Engineer: The target is a DUF4361 domain-containing protein from Chryseobacterium: MACSCTSQKKNDAYIKEIDHQVHLLDSGTGLKKETIISGIGDGEKDRTVFTVSLIYNPGQPEYIKIEKKIDADYTYNNQFYYINQKLVKAKIDRKSNTNSETDYSVEYYLQRNTCIETINEDPEKSDCRKIKADSETALLDVFPLLPGNLK

The starting binder is a nanobody, numbered sequentially along its chain: EVQLVESGGGVVQPGGSLRLSCAASGFTSDDYDDYWYRQAAGIERELIASISSDGSTWYVDSVKGRFTISRDNSENTMYLQMNSLRAEDTGLYYCARIVPLPGSSDPNNRPYEMYWGQGTLVTVSS

Analyst: All structures and mutation effects here are inferred from computational predictions, not measured.

Engineer: In the binder's CDR3, Pro111 only grazes target Thr35. What does Pro111Met do?

Analyst: It is predicted to improve binding and becomes the incumbent, the design to build on and compare against. Met111 lies against target Thr35 and Ile37, and binder Tyr112 gains a hydrogen bond to target Glu34. CDR3 pairs with a target strand here, and methionine probably covers that strand better than proline's compact ring.

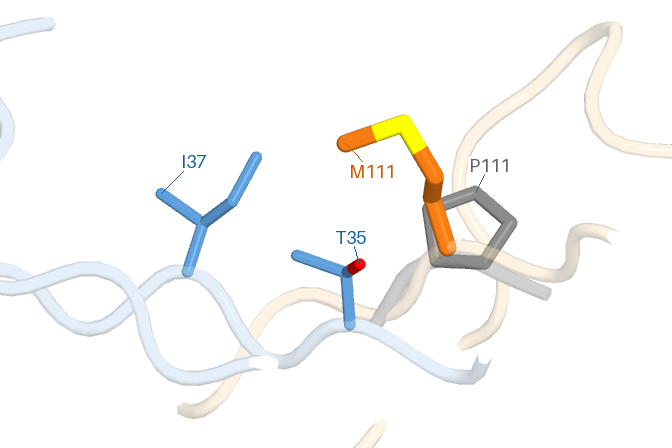
Pro111Met beside target Thr35 and Ile37, with the old side chain gray, the new one orange and target residues blue. Each close-up shows one of several predicted models, with close polar atoms joined by dashes; the text goes by what most predictions agree on, which may be fewer bonds.

Engineer: Binder Met114 touches target Ile36 and forms a backbone hydrogen bond with Ile37. How does Met114Gln fare?

Analyst: The mutation is predicted to be beneficial and is carried forward. Gln114 keeps those contacts while adding packing and a hydrogen bond with target Ser38. Binder Glu113 and Tyr115 settle against target Ile40, though binder Ile98 leaves target Ile36. The amide likely gives the serine a polar partner that methionine cannot.

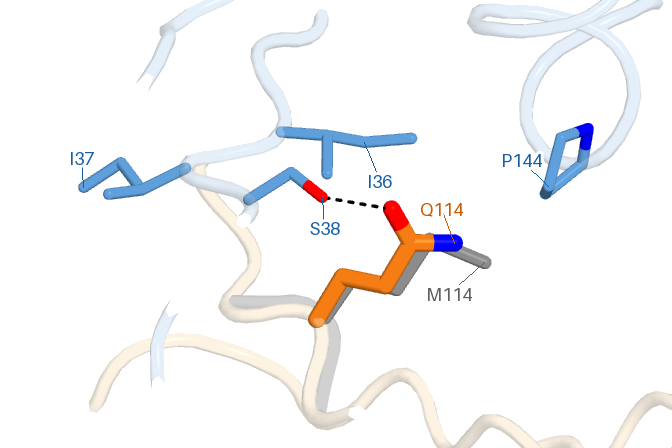
Met114Gln with target Ile36, Ile37, Ser38 and Pro144.

Engineer: So Gln114 engages target Ile36, Ile37 and Ser38. What about Gln114Asp?

Analyst: That is predicted to impair binding, so glutamine stays. Asp114 still hydrogen bonds to target Ser38 but loses the backbone bond to Ile37. Binder Tyr115 also releases target Ile40, and framework Trp116 loses its hydrogen bond to target Ser38. A shorter, charged side chain may reach the serine only by straining the strand pairing.

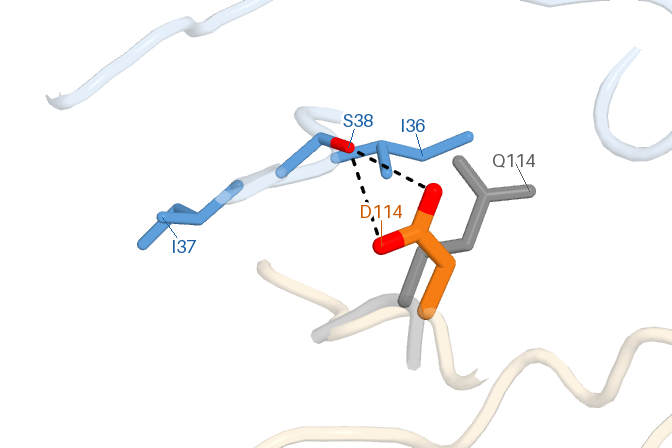
Gln114Asp with target Ile36, Ile37 and Ser38.

Engineer: Binder Arg110 pairs its backbone with target Lys33 and Thr35, while Met111 covers target Thr35 and Ile37. What happens with Arg110Tyr/Met111Asp?

Analyst: The pair is predicted to be strongly deleterious and is dropped. No reliable binding arrangement emerges, so there are no new contacts to interpret. A carboxylate beside hydrophobic target Ile37 could be costly, but the effects of the two mutations cannot be separated.

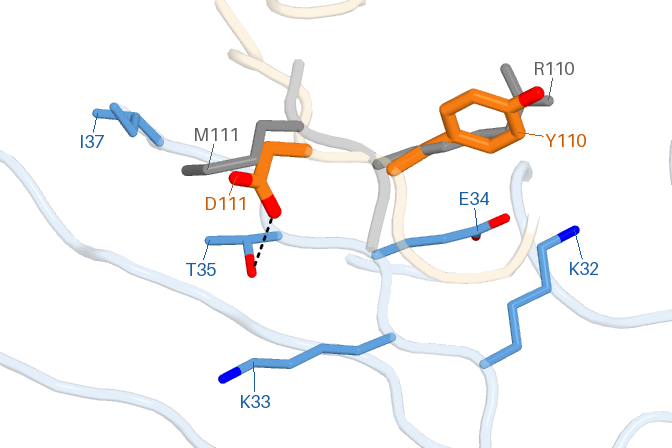
Arg110Tyr/Met111Asp with target Lys32, Lys33, Glu34, Thr35 and Ile37.

Engineer: And Tyr115Gly, where the binder's tyrosine rests on target Ile40?

Analyst: It is predicted to be deleterious, and the incumbent stands. Gly115 makes no lasting contact, and binder Glu113 also comes off target Ile40, although binder Gln118 now meets target Asp42. Glycine probably leaves the isoleucine exposed and loosens the end of CDR3.

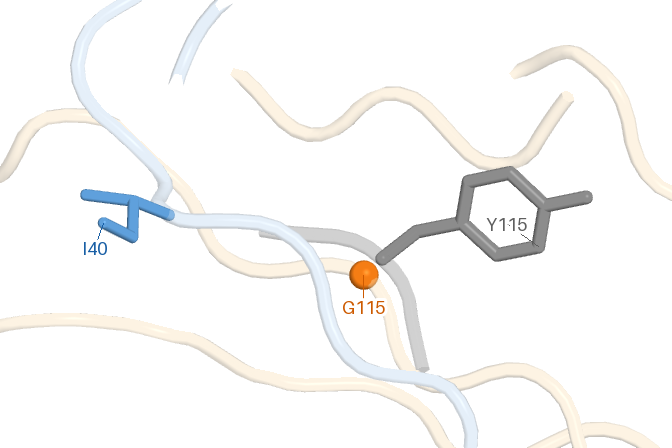
Tyr115Gly beside target Ile40.

Engineer: In the binder's CDR2, Trp58 sits against target Phe143. How does Trp58Asn compare?

Analyst: This variant is predicted to impair binding, so tryptophan is retained. Asn58 has no stable partner. Binder Tyr112 picks up target Ile36, while binder Glu113 loses target Ile40. A small polar side chain seems a poor replacement for a broad aromatic surface against this helical phenylalanine.

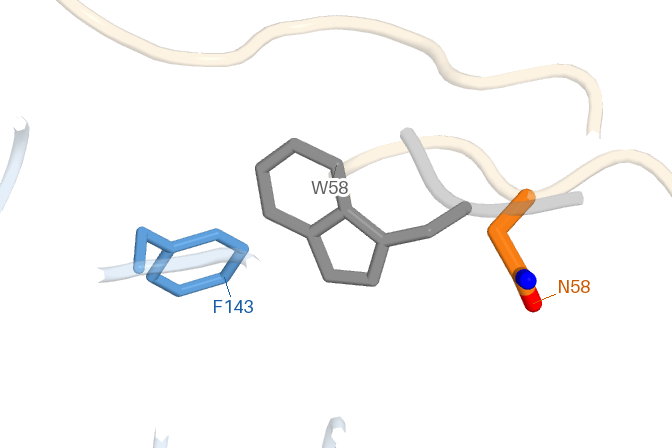
Trp58Asn beside target Phe143.

Engineer: Back at the tyrosine that covers target Ile40, what does Tyr115Ile give?

Analyst: It is predicted to be deleterious and is not kept. The binder shifts, Ile115 finds no consistent contact, and binder Glu113 leaves target Ile40, while binder Tyr112 gains target Ile36. Taken with the glycine variant, this suggests that the ring's reach and shape matter, and that hydrophobicity alone is insufficient.

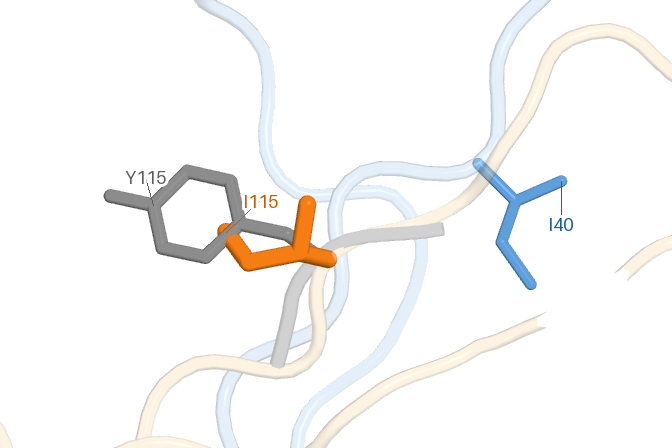
Tyr115Ile beside target Ile40.

Engineer: Gln114Phe replaces the glutamine that touches target Ile36 and bonds to Ile37 and Ser38. What is the result?

Analyst: It is predicted to impair binding severely, leaving the incumbent in place. Phe114 preserves the contacts with target Ile36 and Ile37 but not Ser38, and binder Glu113 and Tyr115 lose target Ile40. The ring cannot reproduce the amide's hydrogen bond, and its bulk may displace the neighboring residues.

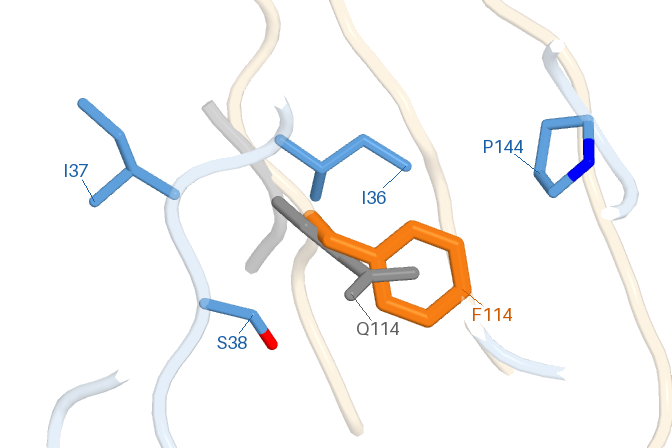
Gln114Phe with target Ile36, Ile37, Ser38 and Pro144.

Engineer: Binder Asn109 makes only glancing contact with target Lys33. Does Asn109Glu matter?

Analyst: The change is predicted to be neutral, so Asn109 remains. Glu109 does lie more fully against target Lys33, but no salt bridge appears. Water may screen the opposite charges enough that their proximity adds little.

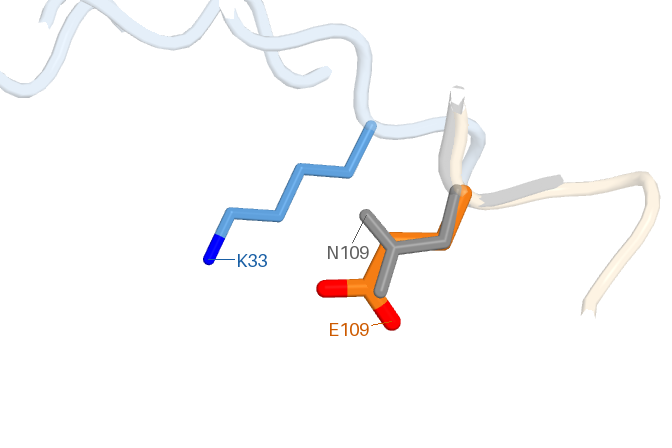
Asn109Glu beside target Lys33.

Engineer: Binder Tyr112 contacts target Glu34 and Leu145 and pairs its backbone with Thr35 and Ile37. Binder Tyr115 covers target Ile40. What about Tyr112Phe/Tyr115Gly?

Analyst: Together they are predicted to be highly deleterious, and neither is adopted. The binder cannot be placed on the target with confidence. Tyr115Gly alone carries a smaller penalty, so removing the Tyr112 hydroxyl may add to it, but that does not establish how Tyr112Phe behaves by itself.

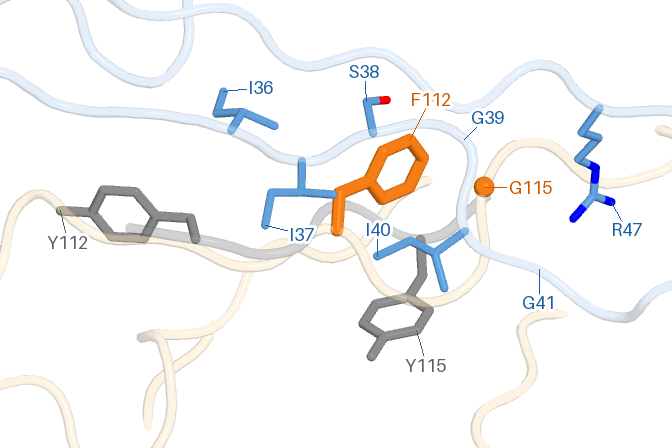
Tyr112Phe/Tyr115Gly laid onto the incumbent's pose, with target Ile36 through Gly41 and Arg47.

Engineer: Met111Ser/Gln114Val changes the methionine over target Thr35 and Ile37 and the glutamine along target Ile36 to Ser38. How does it do?

Analyst: This combination is predicted to impair binding greatly and is set aside. Ser111 hardly reaches target Thr35, and Val114 retains only target Ile36. The binder moves, losing the packing on target Ile40 and the bond from its Trp116 to target Ser38. Reduced coverage at 111 and the missing amide at 114 could each contribute.

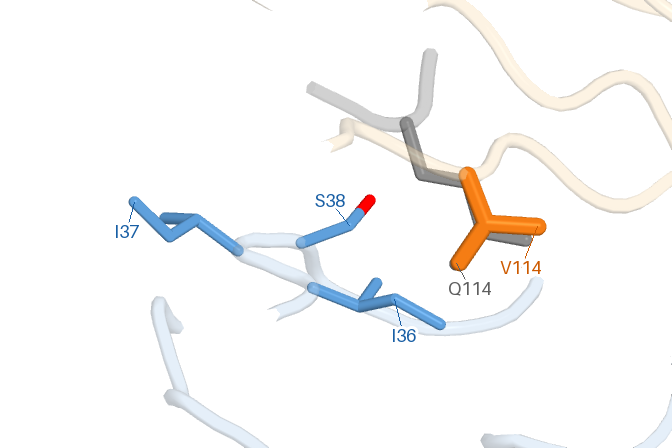
The Gln114Val mutation with target Ile36, Ile37 and Ser38.

Engineer: What of Tyr112Leu, given that the tyrosine lies against target Glu34 and Leu145?

Analyst: It is predicted to be neutral, and the incumbent keeps tyrosine. Leu112 holds the backbone bonds to target Thr35 and Ile37, but its side chain now meets Ile36. Binder Arg110 gains packing and a salt bridge with target Glu34, which may compensate for the lost ring contacts.

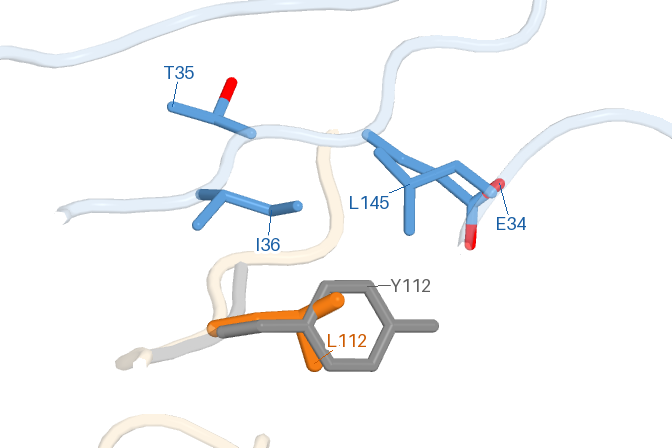
Tyr112Leu with target Glu34, Thr35, Ile36 and Leu145.

Engineer: And Gln114Trp, at the position that touches target Ile36 and bonds to Ile37 and Ser38?

Analyst: Tryptophan is predicted to be strongly deleterious, so Gln114 stays. Trp114 keeps target Ile36 and Ile37 and reaches Asp141, but gives up Ser38. The pose changes, and binder Ile98 regains target Ile36. As with phenylalanine, a large ring appears ill suited to a site that favors a slender polar side chain.

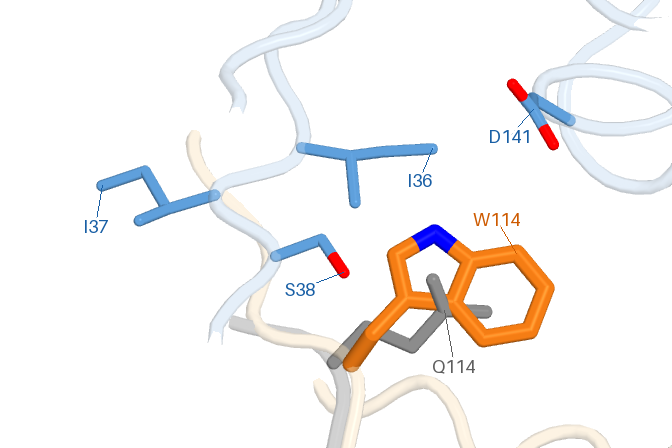
Gln114Trp with target Ile36, Ile37, Ser38 and Asp141.

Engineer: In CDR3, Ile98 touches target Pro144, and Met111 spans target Thr35 and Ile37. What does Ile98Leu/Met111Thr do?

Analyst: It is predicted to improve binding and becomes the new incumbent. Leu98 contacts target Ile36 instead of Pro144, while Thr111 still covers target Thr35 and Ile37. Leucine's shape may fit the strand better, and beta-branched threonine favors an extended backbone, but neither mutation can be credited alone.

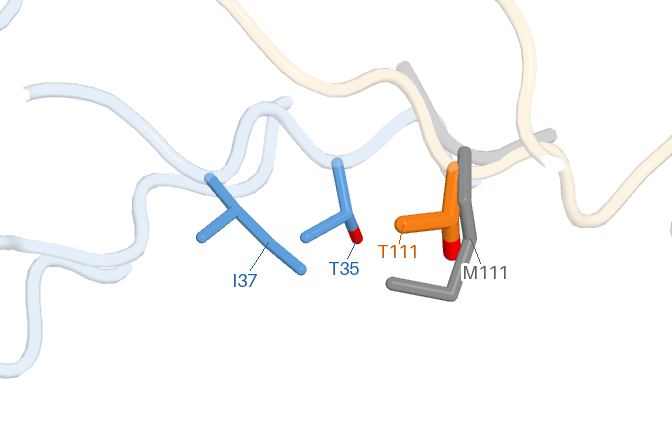
The Met111Thr mutation with target Thr35 and Ile37.

Engineer: In this incumbent, Tyr112 still rests on target Glu34 and Leu145. How does Tyr112Leu fare here?

Analyst: Here it is predicted to impair binding severely and is rejected. Leu112 keeps only its backbone bonds to target Thr35 and Ile37, the binder repositions, and its Trp116 loses target Ser38. The earlier salt bridge from binder Arg110 does not appear. Tolerance for leucine apparently depends on what occupies binder positions 98 and 111.

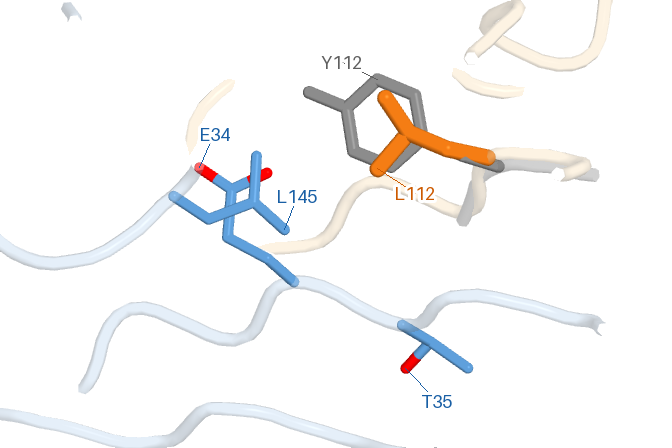
Tyr112Leu with target Glu34, Thr35 and Leu145.

Engineer: Binder Asn108 makes a backbone hydrogen bond with target Lys33. What follows from Asn108Asp?

Analyst: That mutation is predicted to be neutral and is not carried forward. Asp108 makes the same bond. Because the contact runs through the main chain, a similarly sized side chain probably changes little, even with an added charge.

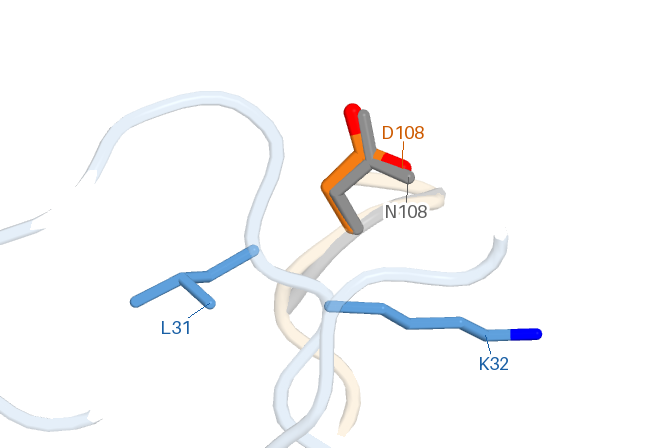
Asn108Asp with target Leu31 and Lys32.

Engineer: Consider Thr111Val/Gln114Met. The threonine covers target Thr35 and Ile37, and the glutamine engages target Ile36, Ile37 and Ser38.

Analyst: The variant is predicted to be deleterious, so the incumbent holds. Val111 keeps threonine's contacts. Met114 forms backbone bonds with target Ile37 and Gly39 but loses Ile36 and Ser38. That fits the earlier preference for glutamine over methionine, although valine may share the cost.

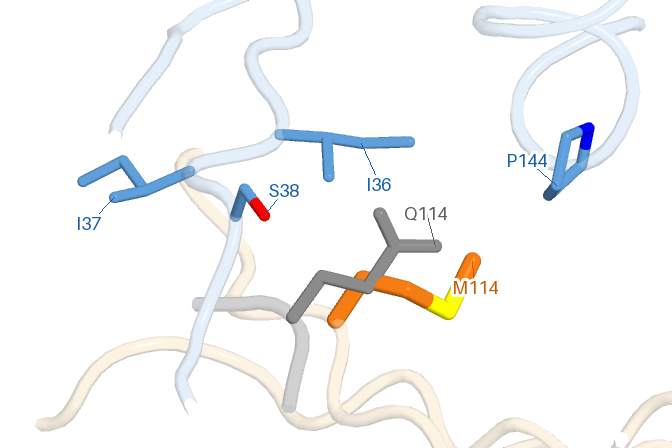
The Gln114Met mutation with target Ile36, Ile37, Ser38 and Pro144.

Engineer: Binder Arg110 bonds through its backbone to target Lys33 and Thr35. What about Arg110His?

Analyst: Histidine is predicted to impair binding greatly, and arginine stays. The backbone bonds persist, but the pose shifts, with binder Leu47 meeting target Pro144 and binder Trp116 losing target Ser38. The local contacts do not explain so large an effect.

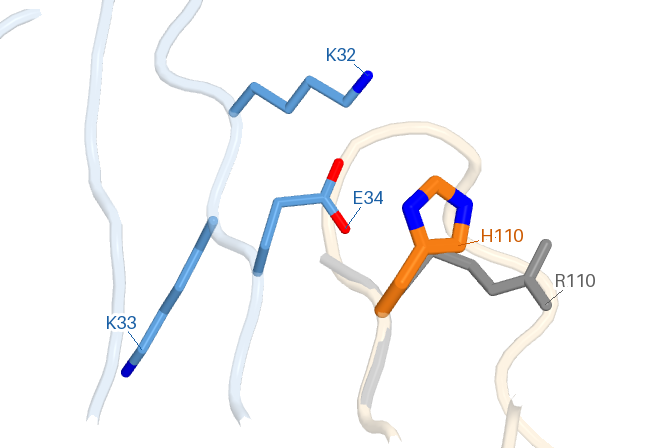
Arg110His with target Lys32, Lys33 and Glu34.

Engineer: Which design is best overall?

Analyst: The incumbent carrying Ile98Leu/Pro111Thr/Met114Gln relative to the start. Together these are predicted to improve binding greatly, and the interface is modelled with confidence. Its sequence is: EVQLVESGGGVVQPGGSLRLSCAASGFTSDDYDDYWYRQAAGIERELIASISSDGSTWYVDSVKGRFTISRDNSENTMYLQMNSLRAEDTGLYYCARLVPLPGSSDPNNRTYEQYWGQGTLVTVSS

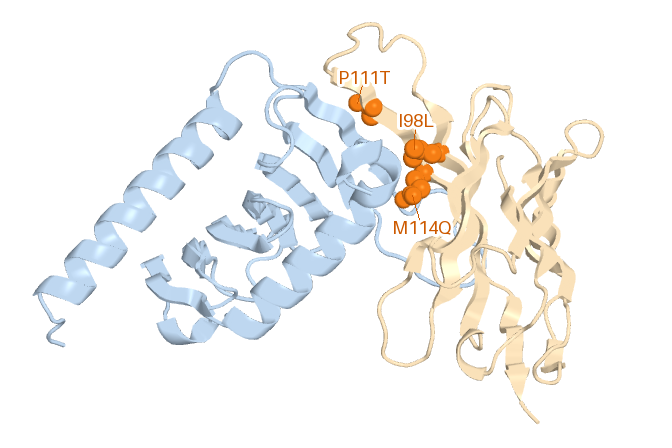
The final complex, with the target pale blue, the binder pale orange and side chains that differ from the start as orange spheres.

Engineer: What does this target want from a binder?

Analyst: The predictions favor an extended CDR3 whose backbone, at positions 108, 110, 112 and 114, pairs with target Lys33, Thr35 and Ile37. They prefer glutamine at binder position 114, joining framework Trp116 in hydrogen bonding to target Ser38, and a residue at 111, such as threonine or methionine, that covers target Thr35 and Ile37.

Around that strand they favor aromatic and hydrophobic packing: binder Tyr112 on target Glu34 and Leu145, Tyr115 on target Ile40, Leu98 on target Ile36, and Trp58 with Leu47 on target Phe143. Binder Tyr35 and Glu44 add contacts with target Pro144 and Leu140, respectively.

Acidic replacements appear tolerated at binder positions 108 and 109. The predictions disfavor aromatic rings or aspartate at 114, histidine in place of Arg110, and loss of the rings at 58 and 115. They also favor keeping tyrosine at 112, since leucine there is neutral in one background and strongly deleterious in another.